User: A phenylalanine at the start of a helix juts from this site on acyl-CoA-binding protein, and a 93-residue minibinder is designed around it.

The target sequence: MSDQSAFERARAESQSLPSKPDNMTLLKLYSLYKQGSEGDVTAERPGGFDFVGAAKYDAWAALKGKPQAEAQGEYVALVEQLKGG

The starting binder: SNEDDELEDRLDLAVFRLLPIGFEALVRAVRKGASLGAIRKIFEGVIREIEKRAPDEPAFFLQRFRNDMVASGMPEEVIRLYERLMKEALARQ

Modelled complex:
């Protein structure tokens, strides 16, 4: 299980990664952080012209049902991988 | 909160800003009953812009455009036309 302090540390580290992740990875980081901090998405998918909002919603919604502790662990692991670890 | 702003700052917003332009053209064409040939030209333009502006990640944006077409309830024949063009574009990546 992920440690809450490790989750908070990974969040800070995700802002100073050695290279810019691609858009798919950025959305994965976003979705795991949202699932780990808030649980399942409860808002509705934004309208069809909001491509950024739709991408964010789709990435988070794909994690529906994932326990927060598991999402936190996956977030920490992904950040460590991106650091080169 | 702050995580939403940071994501948008890190995404390739140039390509995301172009997708709505093509999507609006598509919606207008479908609403007016344009031919599949006219709609094909819209798709070819969208795909060309994605390939030009996102050479490192074209598949991501090609799929984003498809996803929003599906979520918006576009006619099945219009979606199938896009899927054929998307598959051809992916094959040449």
């Amino acid at each position: 299980m992920s440690d809450q302090s490790a989750f908070e540390r990974a969040r800070a580290e995700s802002q100073s990664l050695p290279s810019k992740p691609d858009n798919m990875t950025l959305l994965k980081l976003y979705s795991l952080y949202k699932q780990g901090s808030e649980g399942d998405v409860t808002a509705e998918r934004p309208g069809g012209f909001d491509f950024v909002g739709a991408a964010k919603y789709d990435a988070w919604a794909a994690l529906k049902g994932k326990p927060q502790a598991e999402a936190q662990g996956e977030y920490v692991a992904l950040v460590e991988q991106l650091k080169g670890g | 909160s702050n995580e939403d702003d940071e994501l948008e700052d890190r995404l390739d917003l140039a390509v995301f800003r172009l997708l709505p332009i093509g999507f609006e053209a598509l919606v207008r064409a479908v609403r007016k009953g344009a031919s599949l040939g006219a709609i094909r030209k819209i798709f070819e333009g969208v795909i060309r812009e994605i390939e030009k502006r996102a050479p490192d990640e074209p598949a991501f944006f090609l799929q984003r455009f498809r996803n929003d077409m599906v979520a918006s309830g576009m006619p099945e024949e219009v979606i199938r036309l896009y899927e054929r063009l998307m598959k051809e574009a992916l094959a040449r990546q």

How do they meet?

Expert: Every structure and binding outcome here is a computational prediction, with nothing measured experimentally. That phenylalanine, target Phe51, lies against the binder's second and fourth helices. The binder's first helix runs past target Leu26, Tyr30 and Lys56, and two binder loops meet target Asn23.

User: For the first round, are the binder mutations Arg10→Ile, Glu57→His and Asp68→Glu likely to make it stickier?

Expert: No, likely far less sticky. Originally, Arg10 hydrogen-bonds to the target backbone at Ser14 and Lys20, Glu57 does so at Asn23 and Met24, and Asp68 forms a salt bridge with target Arg45. The variant cannot be placed reliably, so its contacts are unknown. The starting design remains the current lead.

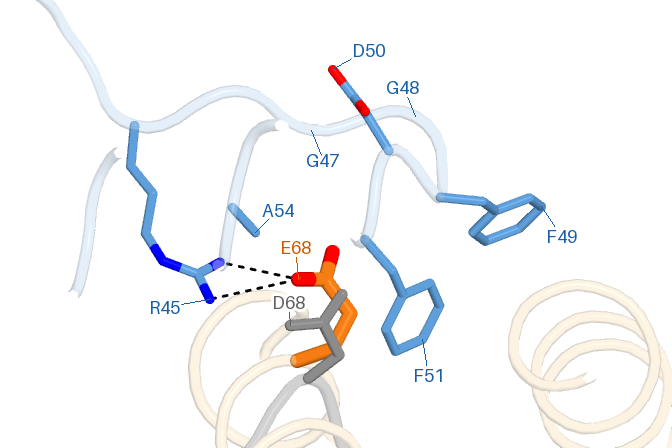
Asp68→Glu near target Arg45 and Phe51, with the old side chain gray, the new one orange and target residues blue. Only one of the repeated predictions is pictured each time, with dashes for its possible hydrogen bonds; the text counts only contacts that most of the models share.

User: How does predicted affinity change with Leu7→Val and Glu8→Asp?

Expert: Predicted affinity falls. Both first-helix side chains shorten: position 7 loses target Leu26, and position 8 loses target Val52 while keeping its salt bridge to target Lys56. Reduced packing may be the cost in this setting.

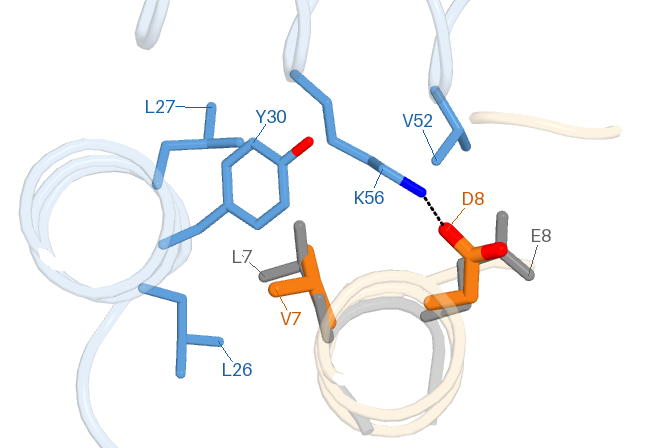
Leu7→Val and Glu8→Asp beside target Leu26, Tyr30, Val52 and Lys56.

User: Sort Leu11→Phe with Phe16→Tyr: stronger binder, weaker binder or no change?

Expert: A much weaker binder, as predicted by the model. In the current lead, loop residue Leu11 rests against target Asn23 and Leu26, and Phe16 against target Phe51, Val52 and Ala55. No dependable arrangement emerges for the variant. Extra bulk, or a hydroxyl among nonpolar neighbors, may fit poorly.

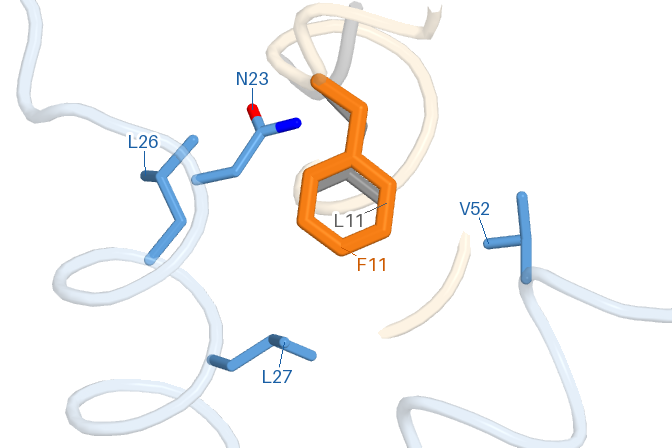
Leu11→Phe near target Asn23, Leu26 and Leu27.

User: True or false: a variant with Arg10→Leu, Phe65→Ala and Asp68→His binds about as well as the current lead.

Expert: False; it is predicted to bind far worse. The mutations remove the arginine that bonds to the target backbone, a ring touching target Phe51 and the charge paired with target Arg45. Any of these could matter, and the variant's placement is too uncertain to say more.

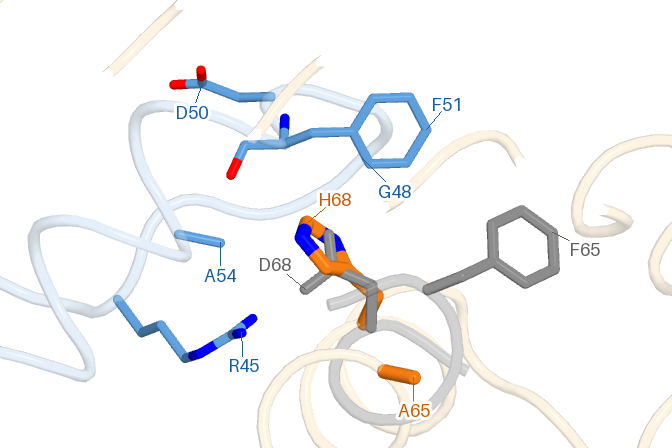
Asp68→His and Phe65→Ala near target Arg45 and Phe51.

User: Would Leu18→Ile, Glu24→Lys and Ser72→Asp compromise the binder's hold?

Expert: Unlikely; the hold is expected to tighten. On the second helix, Glu24 only grazes target Phe49, whereas Lys24 packs against it, plausibly because lysine's long hydrocarbon stem suits an aromatic ring. Neither Ile18 nor Asp72 makes a lasting target contact, though indirect effects are possible. All three carry forward into the current lead.

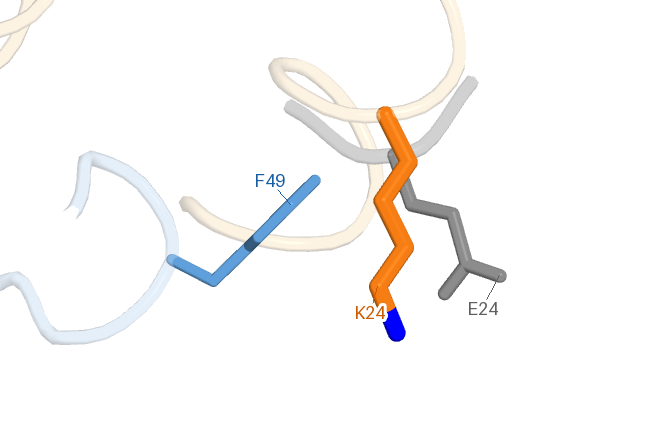
Glu24→Lys beside target Phe49.

User: Would Glu6→Leu, Phe16→Asp and Glu57→Asp disrupt binding?

Expert: Yes, predicted binding is severely disrupted, leaving no trustworthy pose. Leucine cannot reproduce Glu6's polar links to target Arg11 and Gln15. Asp16 puts a charge where a ring meets target Phe51 and Val52, and Asp57 may be too short to reach the target backbone.

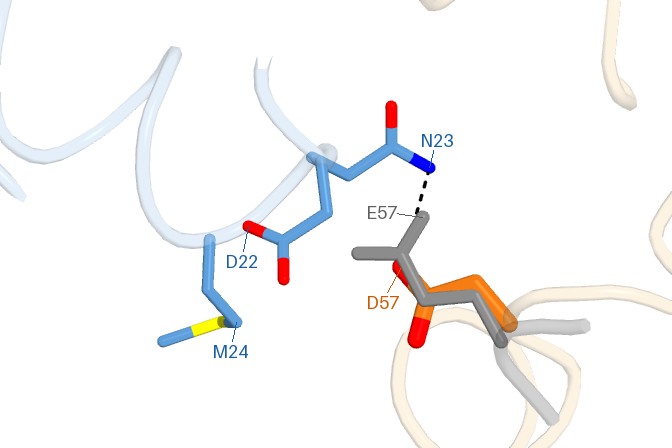
Glu57→Asp near target Asp22, Asn23 and Met24.

User: Are Leu7→Val, Pro20→Arg and Asp68→Asn likely to make the binder stickier?

Expert: Yes, it is predicted to be far stickier, and this becomes the current lead. On the fourth helix, Asn68 trades the salt bridge with target Arg45 for a hydrogen bond, adds another to the backbone of target Gly48, and stays against target Phe51. The neutral amide also ends a close approach of like charges with target Asp58, which may help.

Position 20 shifts from target Phe51 to Phe49, and this time Val7 keeps all of leucine's partners, including target Leu26. The gain belongs to the three mutations together.

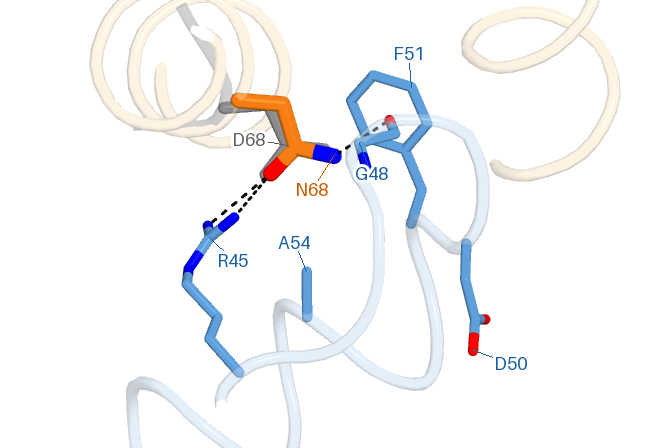
Asp68→Asn among target Arg45, Gly48 and Phe51.

User: What happens to predicted affinity with Glu8→Leu, Phe23→Leu and Phe65→Gln?

Expert: It falls sharply. Leu8 finds target Leu26, Leu27 and Tyr30 but gives up the salt bridge to target Lys56. Leu23 loses target Gly48, and Gln65 scarcely reaches target Phe51. The new nonpolar contacts apparently cannot make up for the lost charge pairing and rings.

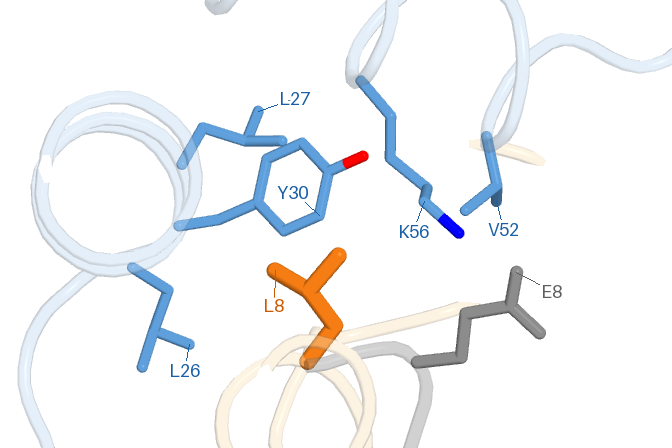
Glu8→Leu near target Leu26, Leu27, Tyr30 and Lys56.

User: Where do Leu11→Glu, Asn67→Tyr and Asn68→His leave the binder: stronger, weaker or unchanged?

Expert: Much weaker in the prediction. Glu11 abandons leucine's packing against target Asn23, Leu26 and Leu27, a largely nonpolar patch that probably disfavors a charge. His68 keeps the bond to target Gly48 but loses the one to target Arg45. Position 67 stays at the fringe either way.

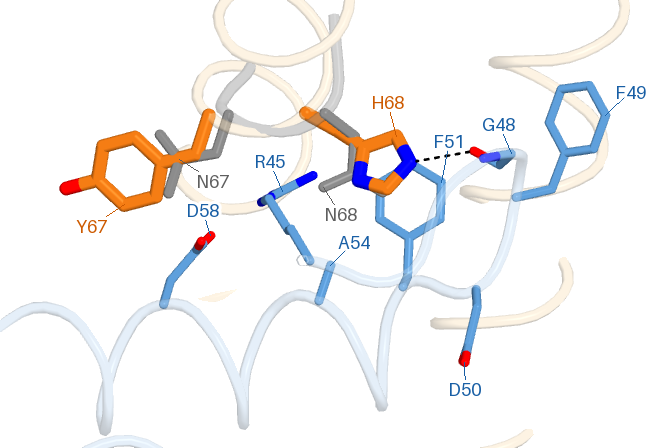
Asn68→His and Asn67→Tyr near target Arg45, Gly48 and Asp58.

User: Claim: with Leu11→Gln, Phe23→Trp and Lys24→Met, binding about equals the current lead's. True or false?

Expert: False; modelled binding is worse. Gln11 only brushes the target, suggesting that even a neutral polar group replaces leucine poorly. Trp23 keeps phenylalanine's partners without adding any, while Met24 slips mostly off target Phe49.

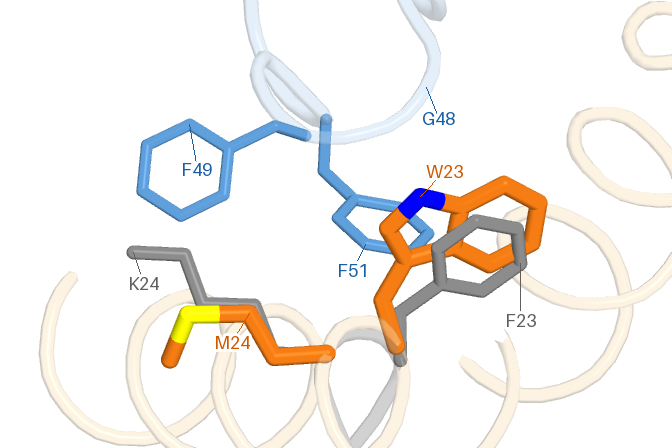
Phe23→Trp and Lys24→Met beside target Gly48, Phe49 and Phe51.

User: Would the hold suffer from Glu8→Val, Arg20→Val and Glu57→Ser?

Expert: Yes, the computed hold loosens greatly. Val8 cannot form a salt bridge with target Lys56, and Val20 hardly reaches target Phe49. Ser57 loses the loop's hydrogen bonds to target Asn23 and Met24. Each replacement is shorter and uncharged, so both reach and charge may be involved.

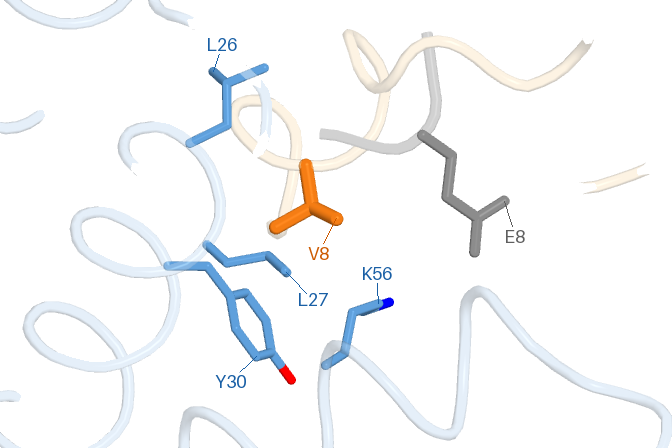
Glu8→Val near target Tyr30 and Lys56, with the old binder laid onto the new pose.

User: Would Glu3→Asp with Phe23→Asn disturb binding?

Expert: Yes, predicted binding weakens. Asp3 switches its salt bridge from target Lys34 to Arg11 and leaves target Tyr30. Asn23 retains only target Phe51, and binder Arg20 and Val27 also lose target Phe49. The ring at position 23 may therefore support its neighbors' packing.

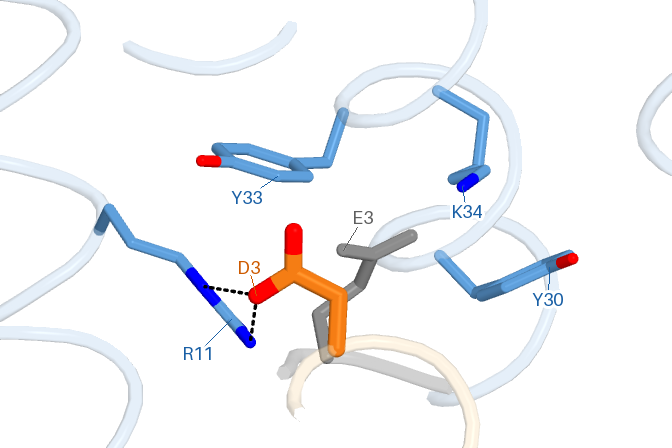
Glu3→Asp among target Arg11, Tyr30, Tyr33 and Lys34.

User: Is the binder likely to be stickier with Asp4→Ala, Phe16→Leu and Ala71→Glu?

Expert: No, it is expected to be far less sticky. Ala4 forfeits a hydrogen bond to target Tyr30 and salt bridges to target Lys34 and Lys56, a cluster well suited to a carboxylate. Leu16 loses target Ala55, and Glu71 touches target Arg45 without gaining a salt bridge. Losing Asp4 is a plausible cause, though not an isolated one.

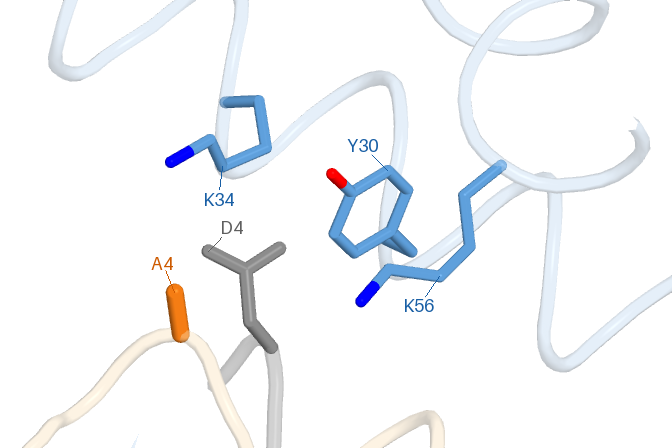
Asp4→Ala beside target Tyr30, Lys34 and Lys56.

User: Describe the effect of Val7→Leu and Glu8→Asp on predicted affinity.

Expert: It holds about steady, and the current lead stays. Leu7 meets the same target residues as valine. Asp8 again loses target Val52 but keeps the salt bridge to target Lys56, suggesting that charge matters more than length here. Since both pairings containing Asp8 involve another mutation and a different background, its own effect remains uncertain.

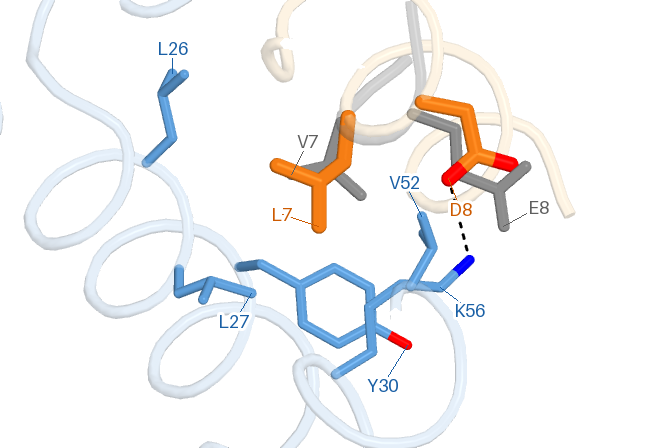
Val7→Leu and Glu8→Asp near target Leu26, Tyr30, Val52 and Lys56.

User: Stronger, weaker or no change for Glu3→Arg, Phe23→Ile and Glu57→Lys?

Expert: A far weaker predicted binder. Arg3 loses steady contact, perhaps repelled by target Lys34 and Arg11. Lys57 touches target Met24 but lacks glutamate's hydrogen bonds, and it forms no salt bridge with nearby target Asp22. Ile23 loses target Gly48.

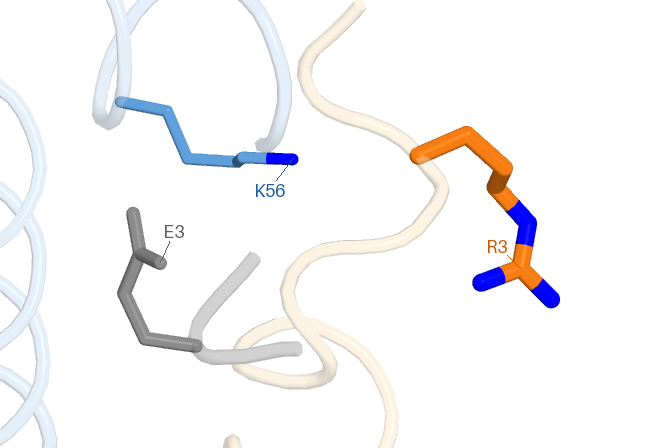
Glu3→Arg and target Lys56, with the old binder laid onto the new pose.

User: True or false: Asp12→Ser, Lys24→Asn and Phe60→Tyr leave binding about equal.

Expert: False; computed binding is far worse. Tyr60 loses target Asn23 while keeping target Met24 and Leu27. Yet Ser12 adds a hydrogen bond to that asparagine, and Asn24 still meets target Phe49. These contacts do not explain so large a drop.

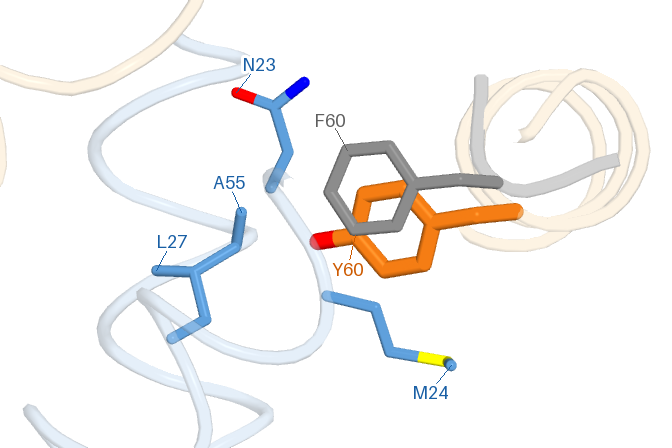
Phe60→Tyr near target Asn23, Met24 and Leu27.

User: Would Glu6→Asp and Phe61→Met compromise the hold in this round?

Expert: Unlikely; the predicted hold tightens, and both mutations are kept. Asp6 retains the salt bridge to target Arg11 but drops the hydrogen bond to target Gln15. Met61 lies against target Asn23, as phenylalanine does. Binder Glu3 moves its salt bridge from target Lys34 to Arg11, perhaps given room by the shorter Asp6, though the contacts do not settle the cause.

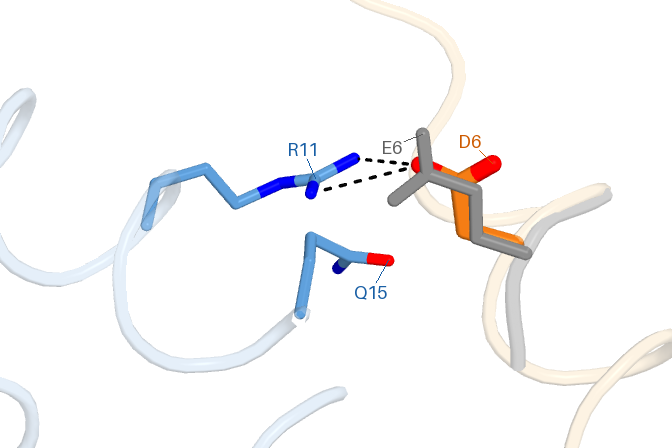
Glu6→Asp beside target Arg11 and Gln15.

User: Which design comes out best, and what does this target want from a binder?

Expert: The best is the current lead: SNEDDDVEDRLDLAVFRILRIGFKALVRAVRKGASLGAIRKIFEGVIREIEKRAPDEPAFMLQRFRNNMVADGMPEEVIRLYERLMKEALARQ

It carries Glu6→Asp, Leu7→Val, Leu18→Ile, Pro20→Arg, Glu24→Lys, Phe61→Met, Asp68→Asn and Ser72→Asp. Its interface is confidently modelled, and it is predicted to bind far better than the starting design.

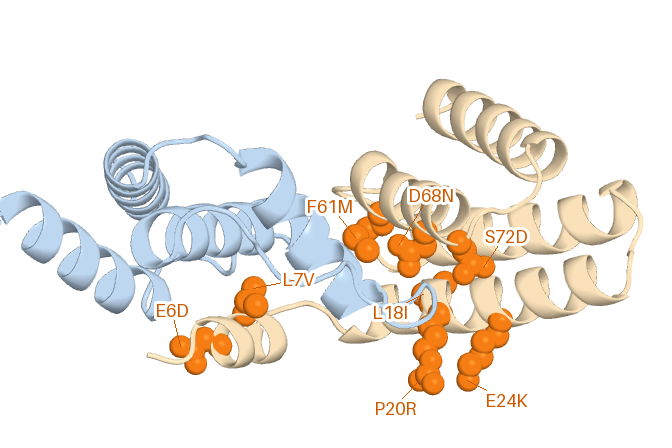
The final complex, with the target pale blue, the binder pale orange and side chains that differ from the start as orange spheres.

The predictions favor a nonpolar cradle around target Phe49 and Phe51, built from binder Phe16, Phe23 and Phe65 with Leu19, Lys24 and Val27. At its edge, they favor neutral Asn68, hydrogen-bonded to target Arg45 and Gly48.

Along the binder's first helix, they favor acids at positions 3, 4, 6 and 8, facing target Arg11, Lys34 and Lys56. Aliphatic side chains at binder positions 7 and 11 cover target Leu26. Binder Arg10 and Glu57 supply long polar side chains that reach the target backbone, while binder Phe60 covers target Asn23, Met24 and Leu27.

They disfavor combinations that strip or reverse the first helix's negative charges, make position 11 polar, replace Arg10 or Glu57, or exchange the phenylalanines at binder positions 16, 23, 60 and 65. Because every round changes several residues together, each of these preferences is an inference.